A tryptophan on a helix near a histidine-bearing stretch is the most distinctive residue of this site on an abortive infection family protein from Aeromonas. Every structure described here, and every gain, loss or tie, is a computed estimate rather than a measurement.

Target, possibly a single domain: MSKKIPAPLIAAISDLVVAHETHAKINSLFMHAGASGDAPDETKFNKLNKCITWLQTTNREHSAPLDVAGAILEKYLDDPQYQEDKTAELPSWLAPIQSSATKDIARIKKILENNNLMYMQGGRITEGLSTPTQTLSDIIRGRDLQSIEIEFDRALENVTKDPGEAVLAASNILESLCQTYIEDEVPDLMPKKKDIQGVWAVVKDQLGLEPRSLEDNDLKAILGGLSAIVTGIGSLRTHASASHGKGRTRYNLEPRHARLAIHSAHTLVSFIIETWDKRKAAQSKLTG

Starting 94-residue minibinder: SSKEKEKAMEKVQELMQKIEKAADNGDKKEMEKVAQEMLKEIEKALKDNPDAKALLKMIKELQEAIKKDELASETLFVAANFTANEFIELMKNQ

Modelled complex:
């Protein structure tokens, strides 16, 4: 059953779009995204009311209105120019304009979270996990392997219907774990590019999981395999997300390939958490 | 007066529509010309307004950047749009 676009999300998308687009560009963007009905008459609707009205009509009439919202958001959320904070590179008089765009995007992400929705690269909005009182980062900070297993079980439920989505969900858990580790333990080392490769490189080094840190050749081989798994999961995530949009070819991922990737990600996450817990226990003994 | 404020806001909105048309046509020079006209109108409307000092400073910097051809078309559009909206909000709160 397709969820409707929450009213706060309609407002937030509309605010973002009108800051950056002309009437003609709004018409093109919404029509391309598949919004329902004709563009509202611009002699009767300003840009803001046009966006709100058109999304409300889409909400009533479209079979999958969140797909339309996701396709509109793709222009902004997948484009690095809207994601990077470049205020330090701008004259001081331009900083308010840049921080306004950043605030609009942050507001959209918060509204998605509050409505148990998640934006996936490629213009896709999916239902988030219904952990009643916890976000994914809260679950990760608790380092509770049982709660994390529930998240991986949810990814496995999709392997037959949508193997690519299942891999993306599992990849997101691994990436979120690495980001949360860096935020909590070594925030100064957060890489500029926060993809799975970048955050894994920091976590691997900080937890002593580099192959050249070990004397045992068998352990070096196992840990080298872990890095290859991270690379492979990152590649599968990129290809699965690239399947969205017109003209793209579908990535032919079989359920057994997706199960392999998901179980590998789960094994990595479990190992990282155990290593993190061991380090925290050692730190507690030293500080008393 | 309330009527003078409303007339200034209408003029700024009209000029912003012209900026949109120039942007759609890819006509950066027309965008610059109309943006300068709009900024001049806002400057006149806010000349002695003590609550407008920060906006007036931003307007002067934007006028200078346009004169020096320092802004890409996309940046010019977003800056003009932001300035028009800030002016309208300031006038409504007066």
């Amino acid at each position: 059953m397709s969820k409707k676009i929450p009213a706060p999300l309609i407002a937030a998308i509309s605010d973002l779009v009108v800051a950056h687009e002309t009437h003609a560009k709004i018409n093109s963007l919404f029509m391309h995204a598949g919004a329902s009905g004709d563009a509202p008459d611009e002699t009767k609707f300003n840009k803001l009311n046009k966006c709100i009205t058109w999304l409300q009509t889409t909400n009533r009439e479209h079979s999958a209105p969140l797909d339309v919202a996701g396709a509109i958001l793709e222009k902004y959320l997948d484009d690095p120019q809207y994601q990077e904070d470049k205020t330090a590179e701008l004259p001081s008089w331009l900083a308010p304009i840049q921080s306004s765009a950043t605030k609009d995007i942050a507001r959209i992400k918060k509204i998605l979270e509050n409505n148990n929705l998640m934006y996936m690269q490629g213009g896709r909005i999916t239902e988030g996990l219904s952990t009643p009182t916890q976000t994914l980062s809260d679950i990760i900070r608790g380092r509770d392997l049982q709660s994390i297993e529930i998240e991986f079980d949810r990814a496995l439920e999709n392997v037959t219907k949508d193997p690519g989505e299942a891999v993306l969900a599992a990849s997101n858990i691994l990436e979120s774990l690495c980001q949360t580790y860096i935020e909590d333990e070594v925030p100064d080392l957060m890489p500029k590019k926060k993809d799975i490769q970048g955050v894994w490189a920091v976590v691997k080094d900080q937890l002593g999981l580099e192959p050249r840190s070990l004397e045992d050749n068998d352990l070096k081989a196992i840990l080298g395999g872990l890095s290859a798994i991270v690379t492979g999961i990152g590649s599968l995530r990129t290809h699965a997300s690239a399947s969205h949009g017109k003209g793209r070819t579908r990535y032919n991922l079989e359920p057994r390939h997706a199960r392999l990737a998901i179980h590998s990600a789960h094994t990595l996450v479990s190992f990282i958490i155990e290593t993190w817990d061991k380090r925290k226990a050692a730190q507690s003994k030293l500080t008393g | 007066s309330s009527k003078e404020k409303e007339k200034a806001m209408e003029k700024v909105q009209e000029l912003m529509q012209k900026i949109e048309k120039a942007a759609d046509n890819g006509d950066k020079k027309e965008m610059e010309k109309v943006a300068q006209e709009m900024l001049k109108e806002i400057e006149k409307a806010l000349k002695d307004n003590p609550d407008a000092k920060a906006l007036l400073k931003m307007i002067k910097e934007l006028q200078e950047a346009i004169k020096k051809d320092e802004l890409a078309s996309e940046t010019l559009f977003v800056a003009a749009n932001f300035t028009a909206n800030e002016f309208i909000e300031l006038m409504k709160n007066q």

That tryptophan, target W93, meets the binder's third helix, while the first and fourth helices face target residues 18 to 23. Residues belong to the binder unless marked as the target's. Each mutant is compared with the parent, the best design so far.

The first swap, F82->E, replaces a fourth-helix ring resting on target I97. Against the parent, it likely loses on binding. The glutamate only grazes target A19, I97 and S99, and N81 loses its hydrogen bond to the target A19 backbone. A carboxylate is probably a poor cover for an isoleucine.

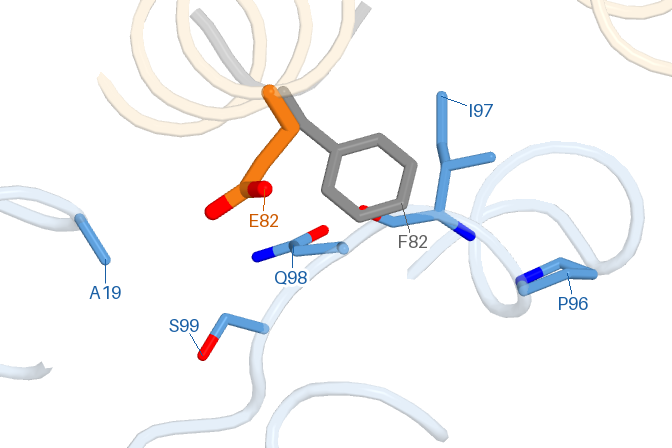
F82->E near target A19, I97 and S99, with the old side chain gray, the new one orange and target residues blue. Throughout, dashed lines are the polar contacts of just the one model drawn; only those that persist from model to model count as bonds in the text.

N81->E/F82->K changes that ring and its neighbor, which hydrogen-bonds to the backbone of target V18 and A19. There is reason to expect much weaker binding. No reliable pose emerges. Glutamate cannot donate hydrogen bonds as asparagine does, and lysine puts charge beside a hydrophobic patch, so either could be responsible.

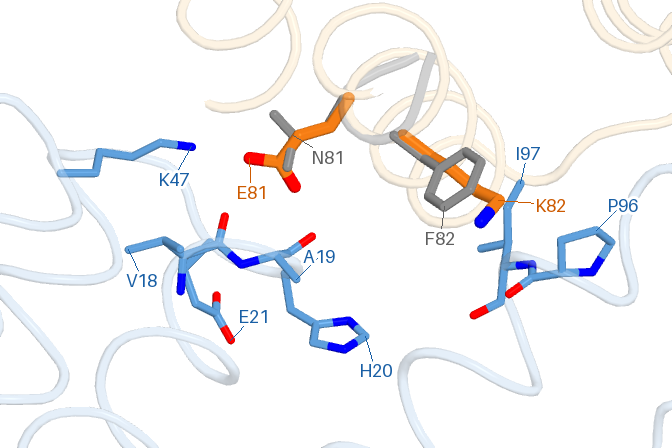
N81->E/F82->K laid onto the parent's pose, near target V18, A19 and I97.

In D24->K/A79->K, the first-helix aspartate hydrogen-bonds to target T22, and the fourth-helix alanine brushes target I97. The mutant's predicted binding trails the parent's badly, and its placement is uncertain. Two long, positive side chains may be hard to accommodate where short ones sat.

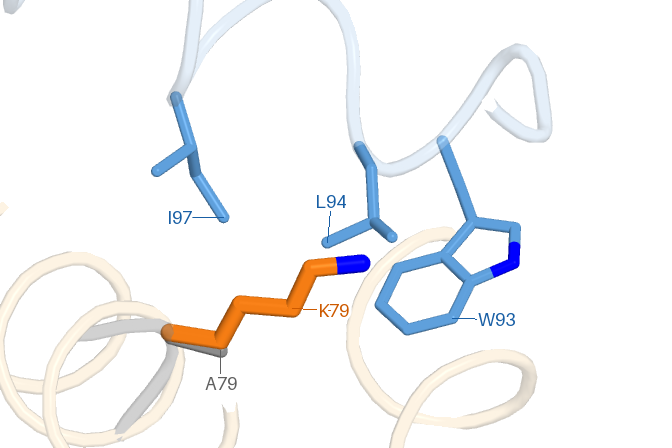
A79->K laid onto the parent's pose, near target W93, L94 and I97.

V78->L lengthens a fourth-helix residue that just reaches target A19, H20 and I97. It likely beats the parent on binding and is carried forward. Leucine packs against target H20, N81 gains a hydrogen bond to target K47, and M58 shifts from target W93 to I97. The extra carbon seems to fill space that valine leaves open.

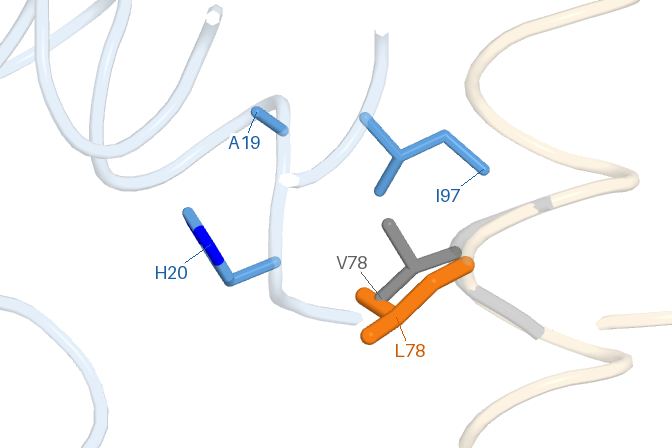
V78->L among target A19, H20 and I97.

L62->W enlarges a third-helix residue lying against target W93. Binding is expected to weaken. The new ring still packs there, while M58 returns from target I97 to W93. Perhaps the bulk disturbs neighboring packing, though the contacts give no clear answer.

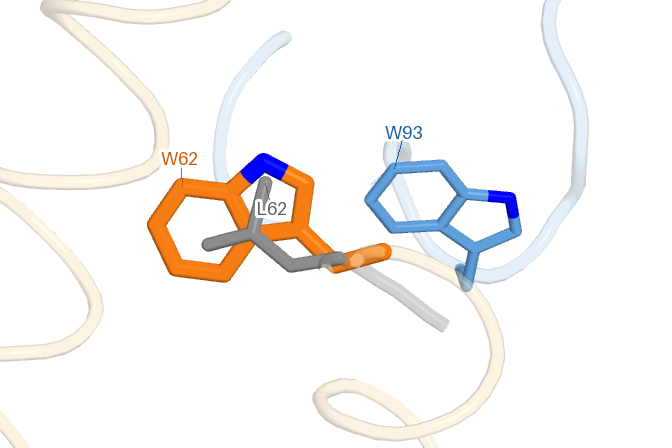
L62->W beside target W93.

Q17->E/E20->D alters the first helix. Q17 skims target H23 and E42, while E20 packs on target T22 and K47, forms a salt bridge with that lysine and hydrogen-bonds to the target H23 backbone. Modelled binding surpasses the parent's, and both swaps stay. The contacts are unchanged and do not explain the gain. A shorter acid might hold the same bonds with less flexibility, but neither swap is tested alone.

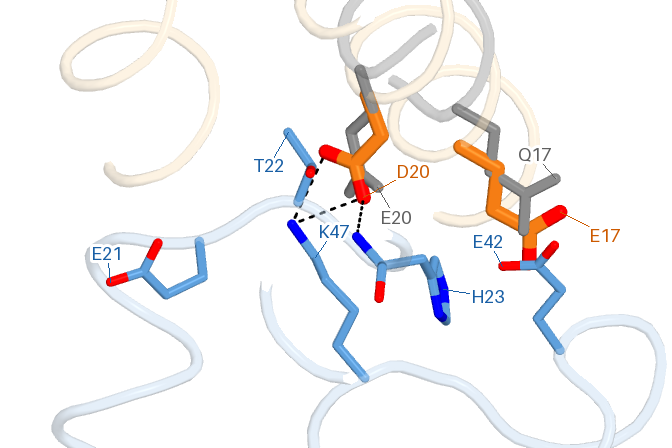
Q17->E/E20->D near target T22, H23, E42 and K47.

D24->Y/F77->Y changes the aspartate bonded to target T22 and a fourth-helix ring lying on target E21 and T22. This mutant likely loses to the parent by a wide margin, with no dependable binding mode. A ring at 24 or an added hydroxyl at 77 could crowd the target loop.

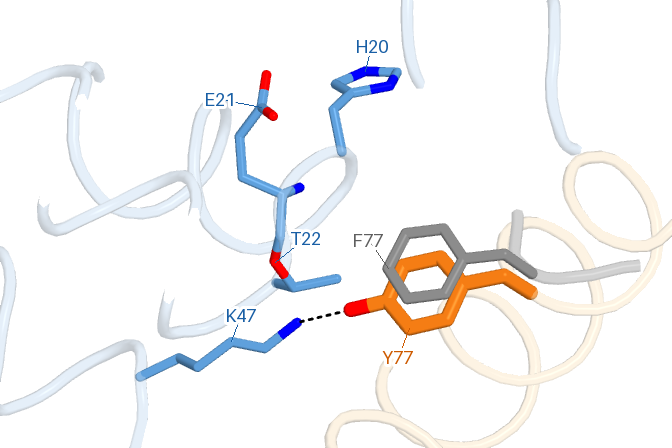
F77->Y near target H20, E21, T22 and K47.

D20->Y/T75->V replaces the acid paired with target K47 and a fourth-helix threonine at the edge of target L94. Far weaker binding is predicted, and the complex cannot be modelled with confidence. Tyrosine cannot make the salt bridge, so it is the likelier culprit, though valine may contribute.

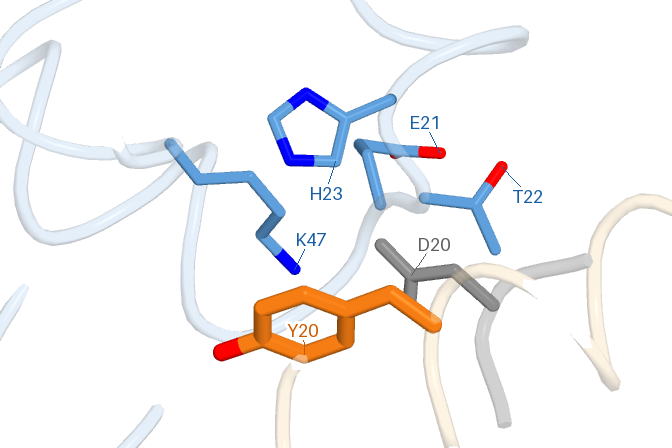
D20->Y near target T22, H23 and K47.

In Q13->H/A79->V, the first-helix glutamine grazes target N46, and the alanine grazes target L94 and I97. Computed binding falls short of the parent's. Valine packs on target W93 and I97, and E17 and D24 gain hydrogen bonds to target H23 and A24, respectively. However, H13 finds no lasting partner, and N81 lets go of target K47. The binder may have shifted, giving up more than it gains.

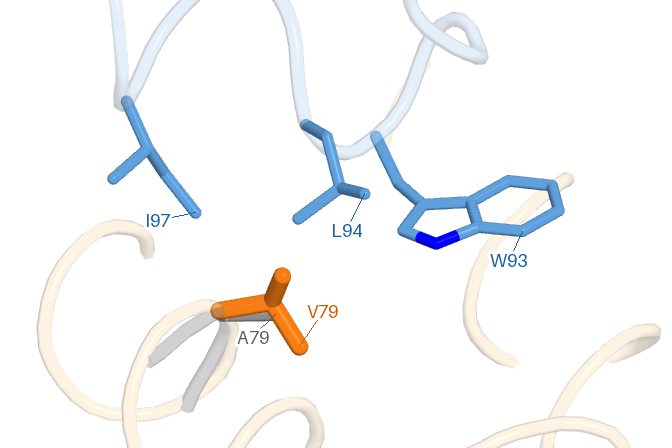
A79->V near target W93, L94 and I97.

E61->D/E74->F shortens a third-helix side chain packed on target W93 and replaces one that barely reaches target Q81. It likely loses heavily on binding, and no convincing pose is found. Aspartate offers the tryptophan less aliphatic surface, while phenylalanine may fit poorly at a polar rim.

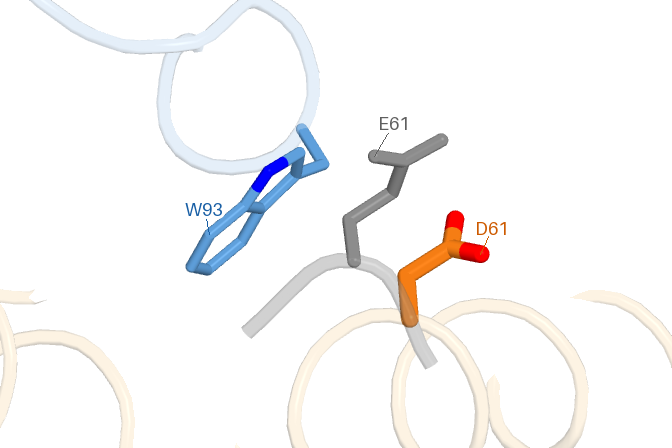
E61->D beside target W93.

T75->I/K92->E changes the threonine near target L94 and a fourth-helix lysine with no stable target contact. There is reason to expect stronger binding, and this mutant becomes the parent. Isoleucine lightly touches target L90 and L94, while E92 makes no steady contact. A nonpolar side chain plausibly suits those leucines, but the charge reversal could also matter.

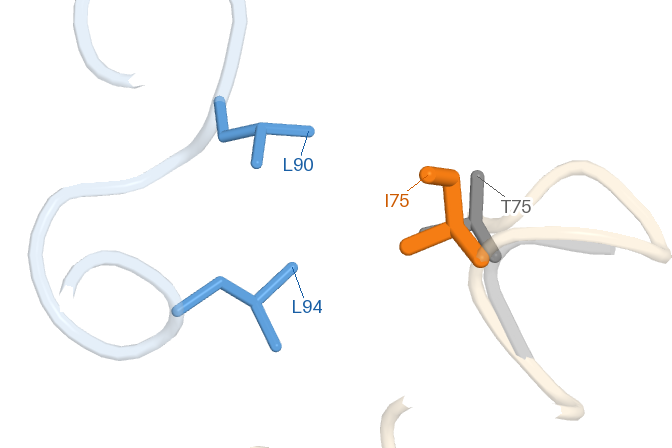
T75->I near target L90 and L94.

A23->L/E74->Y enlarges a first-helix alanine close to target T22 and the glutamate near target Q81. Predicted binding lags far behind the parent's, with no trustworthy placement. Either side chain may be too large. Both mutants with a ring at 74 fare badly, though each carries a second swap.

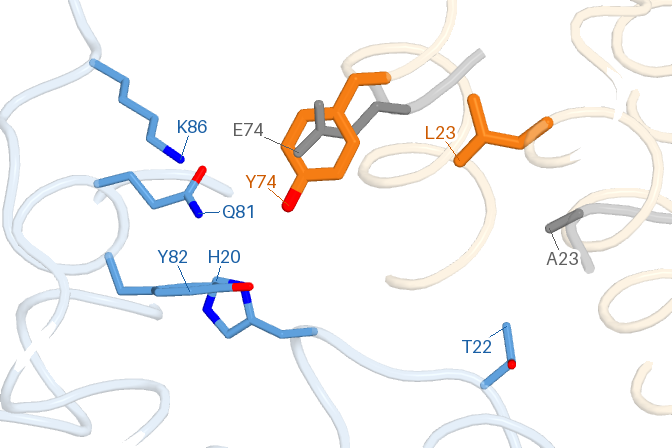
A23->L/E74->Y near target H20, T22 and Q81.

E10->D/F82->Y alters a first-helix residue with no regular partner and the ring now packed on target P96 and I97. It likely ties on binding, and the parent is retained. D10 stays out of contact and tyrosine keeps the same packing, suggesting that the ring is what counts.

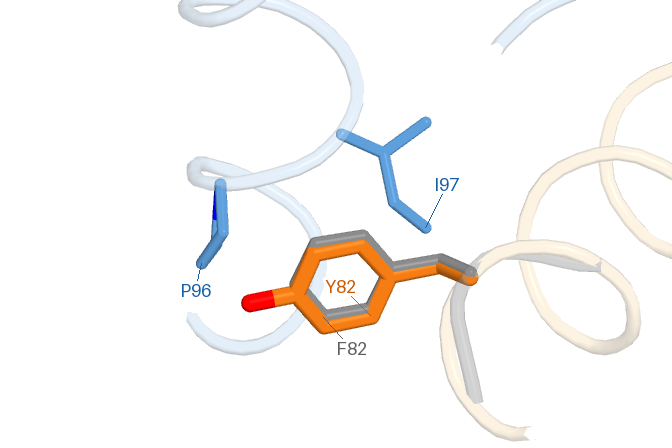
F82->Y near target P96 and I97, with the parent laid onto the mutant's pose.

E61->R/F77->I changes the glutamate on target W93 and the ring on target E21 and T22. Binding is expected to be much weaker. Arginine still packs on the tryptophan, but isoleucine only brushes target A19 and T22, and M58 moves from target I97 to P96. Losing the ring's broad face is a plausible cause, although the new positive charge may share the blame.

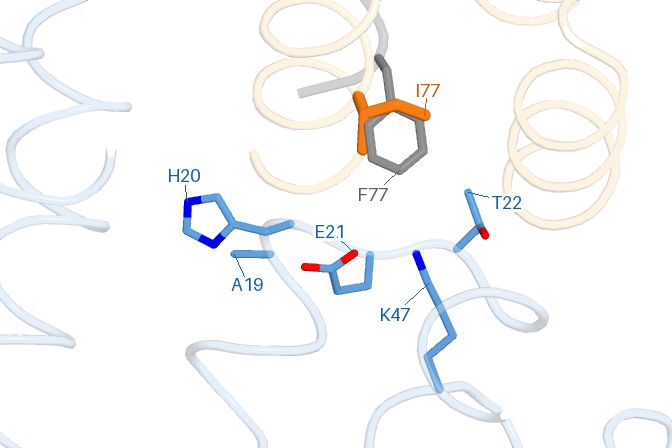
F77->I near target A19, E21 and T22.

The best design carries Q17->E/E20->D/T75->I/V78->L/K92->E. It has a confidently modelled interface and is predicted to bind far better than the start.

Its sequence: SSKEKEKAMEKVQELMEKIDKAADNGDKKEMEKVAQEMLKEIEKALKDNPDAKALLKMIKELQEAIKKDELASEILFLAANFTANEFIELMENQ

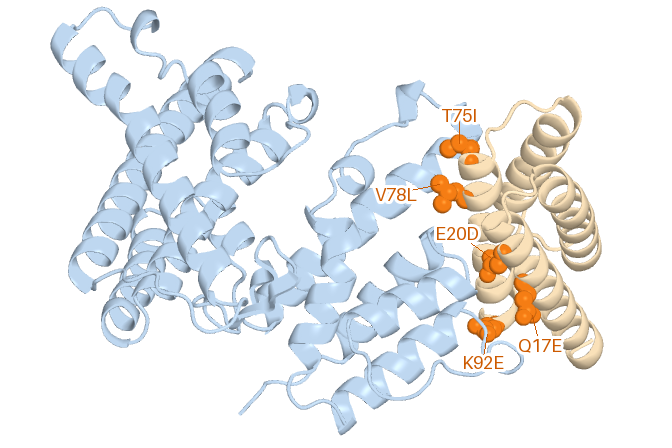
The final complex, with the target pale blue, the binder pale orange and side chains that differ from the start as orange spheres.

For this target, the predictions favor nonpolar packing flanked by well-placed polar bonds. Target W93 is cradled by L62, A65 and the stem of E61, while M58 and an aromatic ring at 82 cover target I97. Leucine at 78 reaches target H20, and F77 lies across target E21 and T22. The polar anchors are an acid at 20 for target K47 and the target H23 backbone, D24 for target T22, and N81 for target K47 and the target V18 and A19 backbone. Isoleucine at 75 looks suitable beside the target's leucines.

The predictions disfavor glutamate at 82 and tryptophan at 62. More tentatively, since the evidence comes from paired swaps, they argue against added bulk at 20, 23, 24, 74 and 79, and against replacing E61, F77 or N81.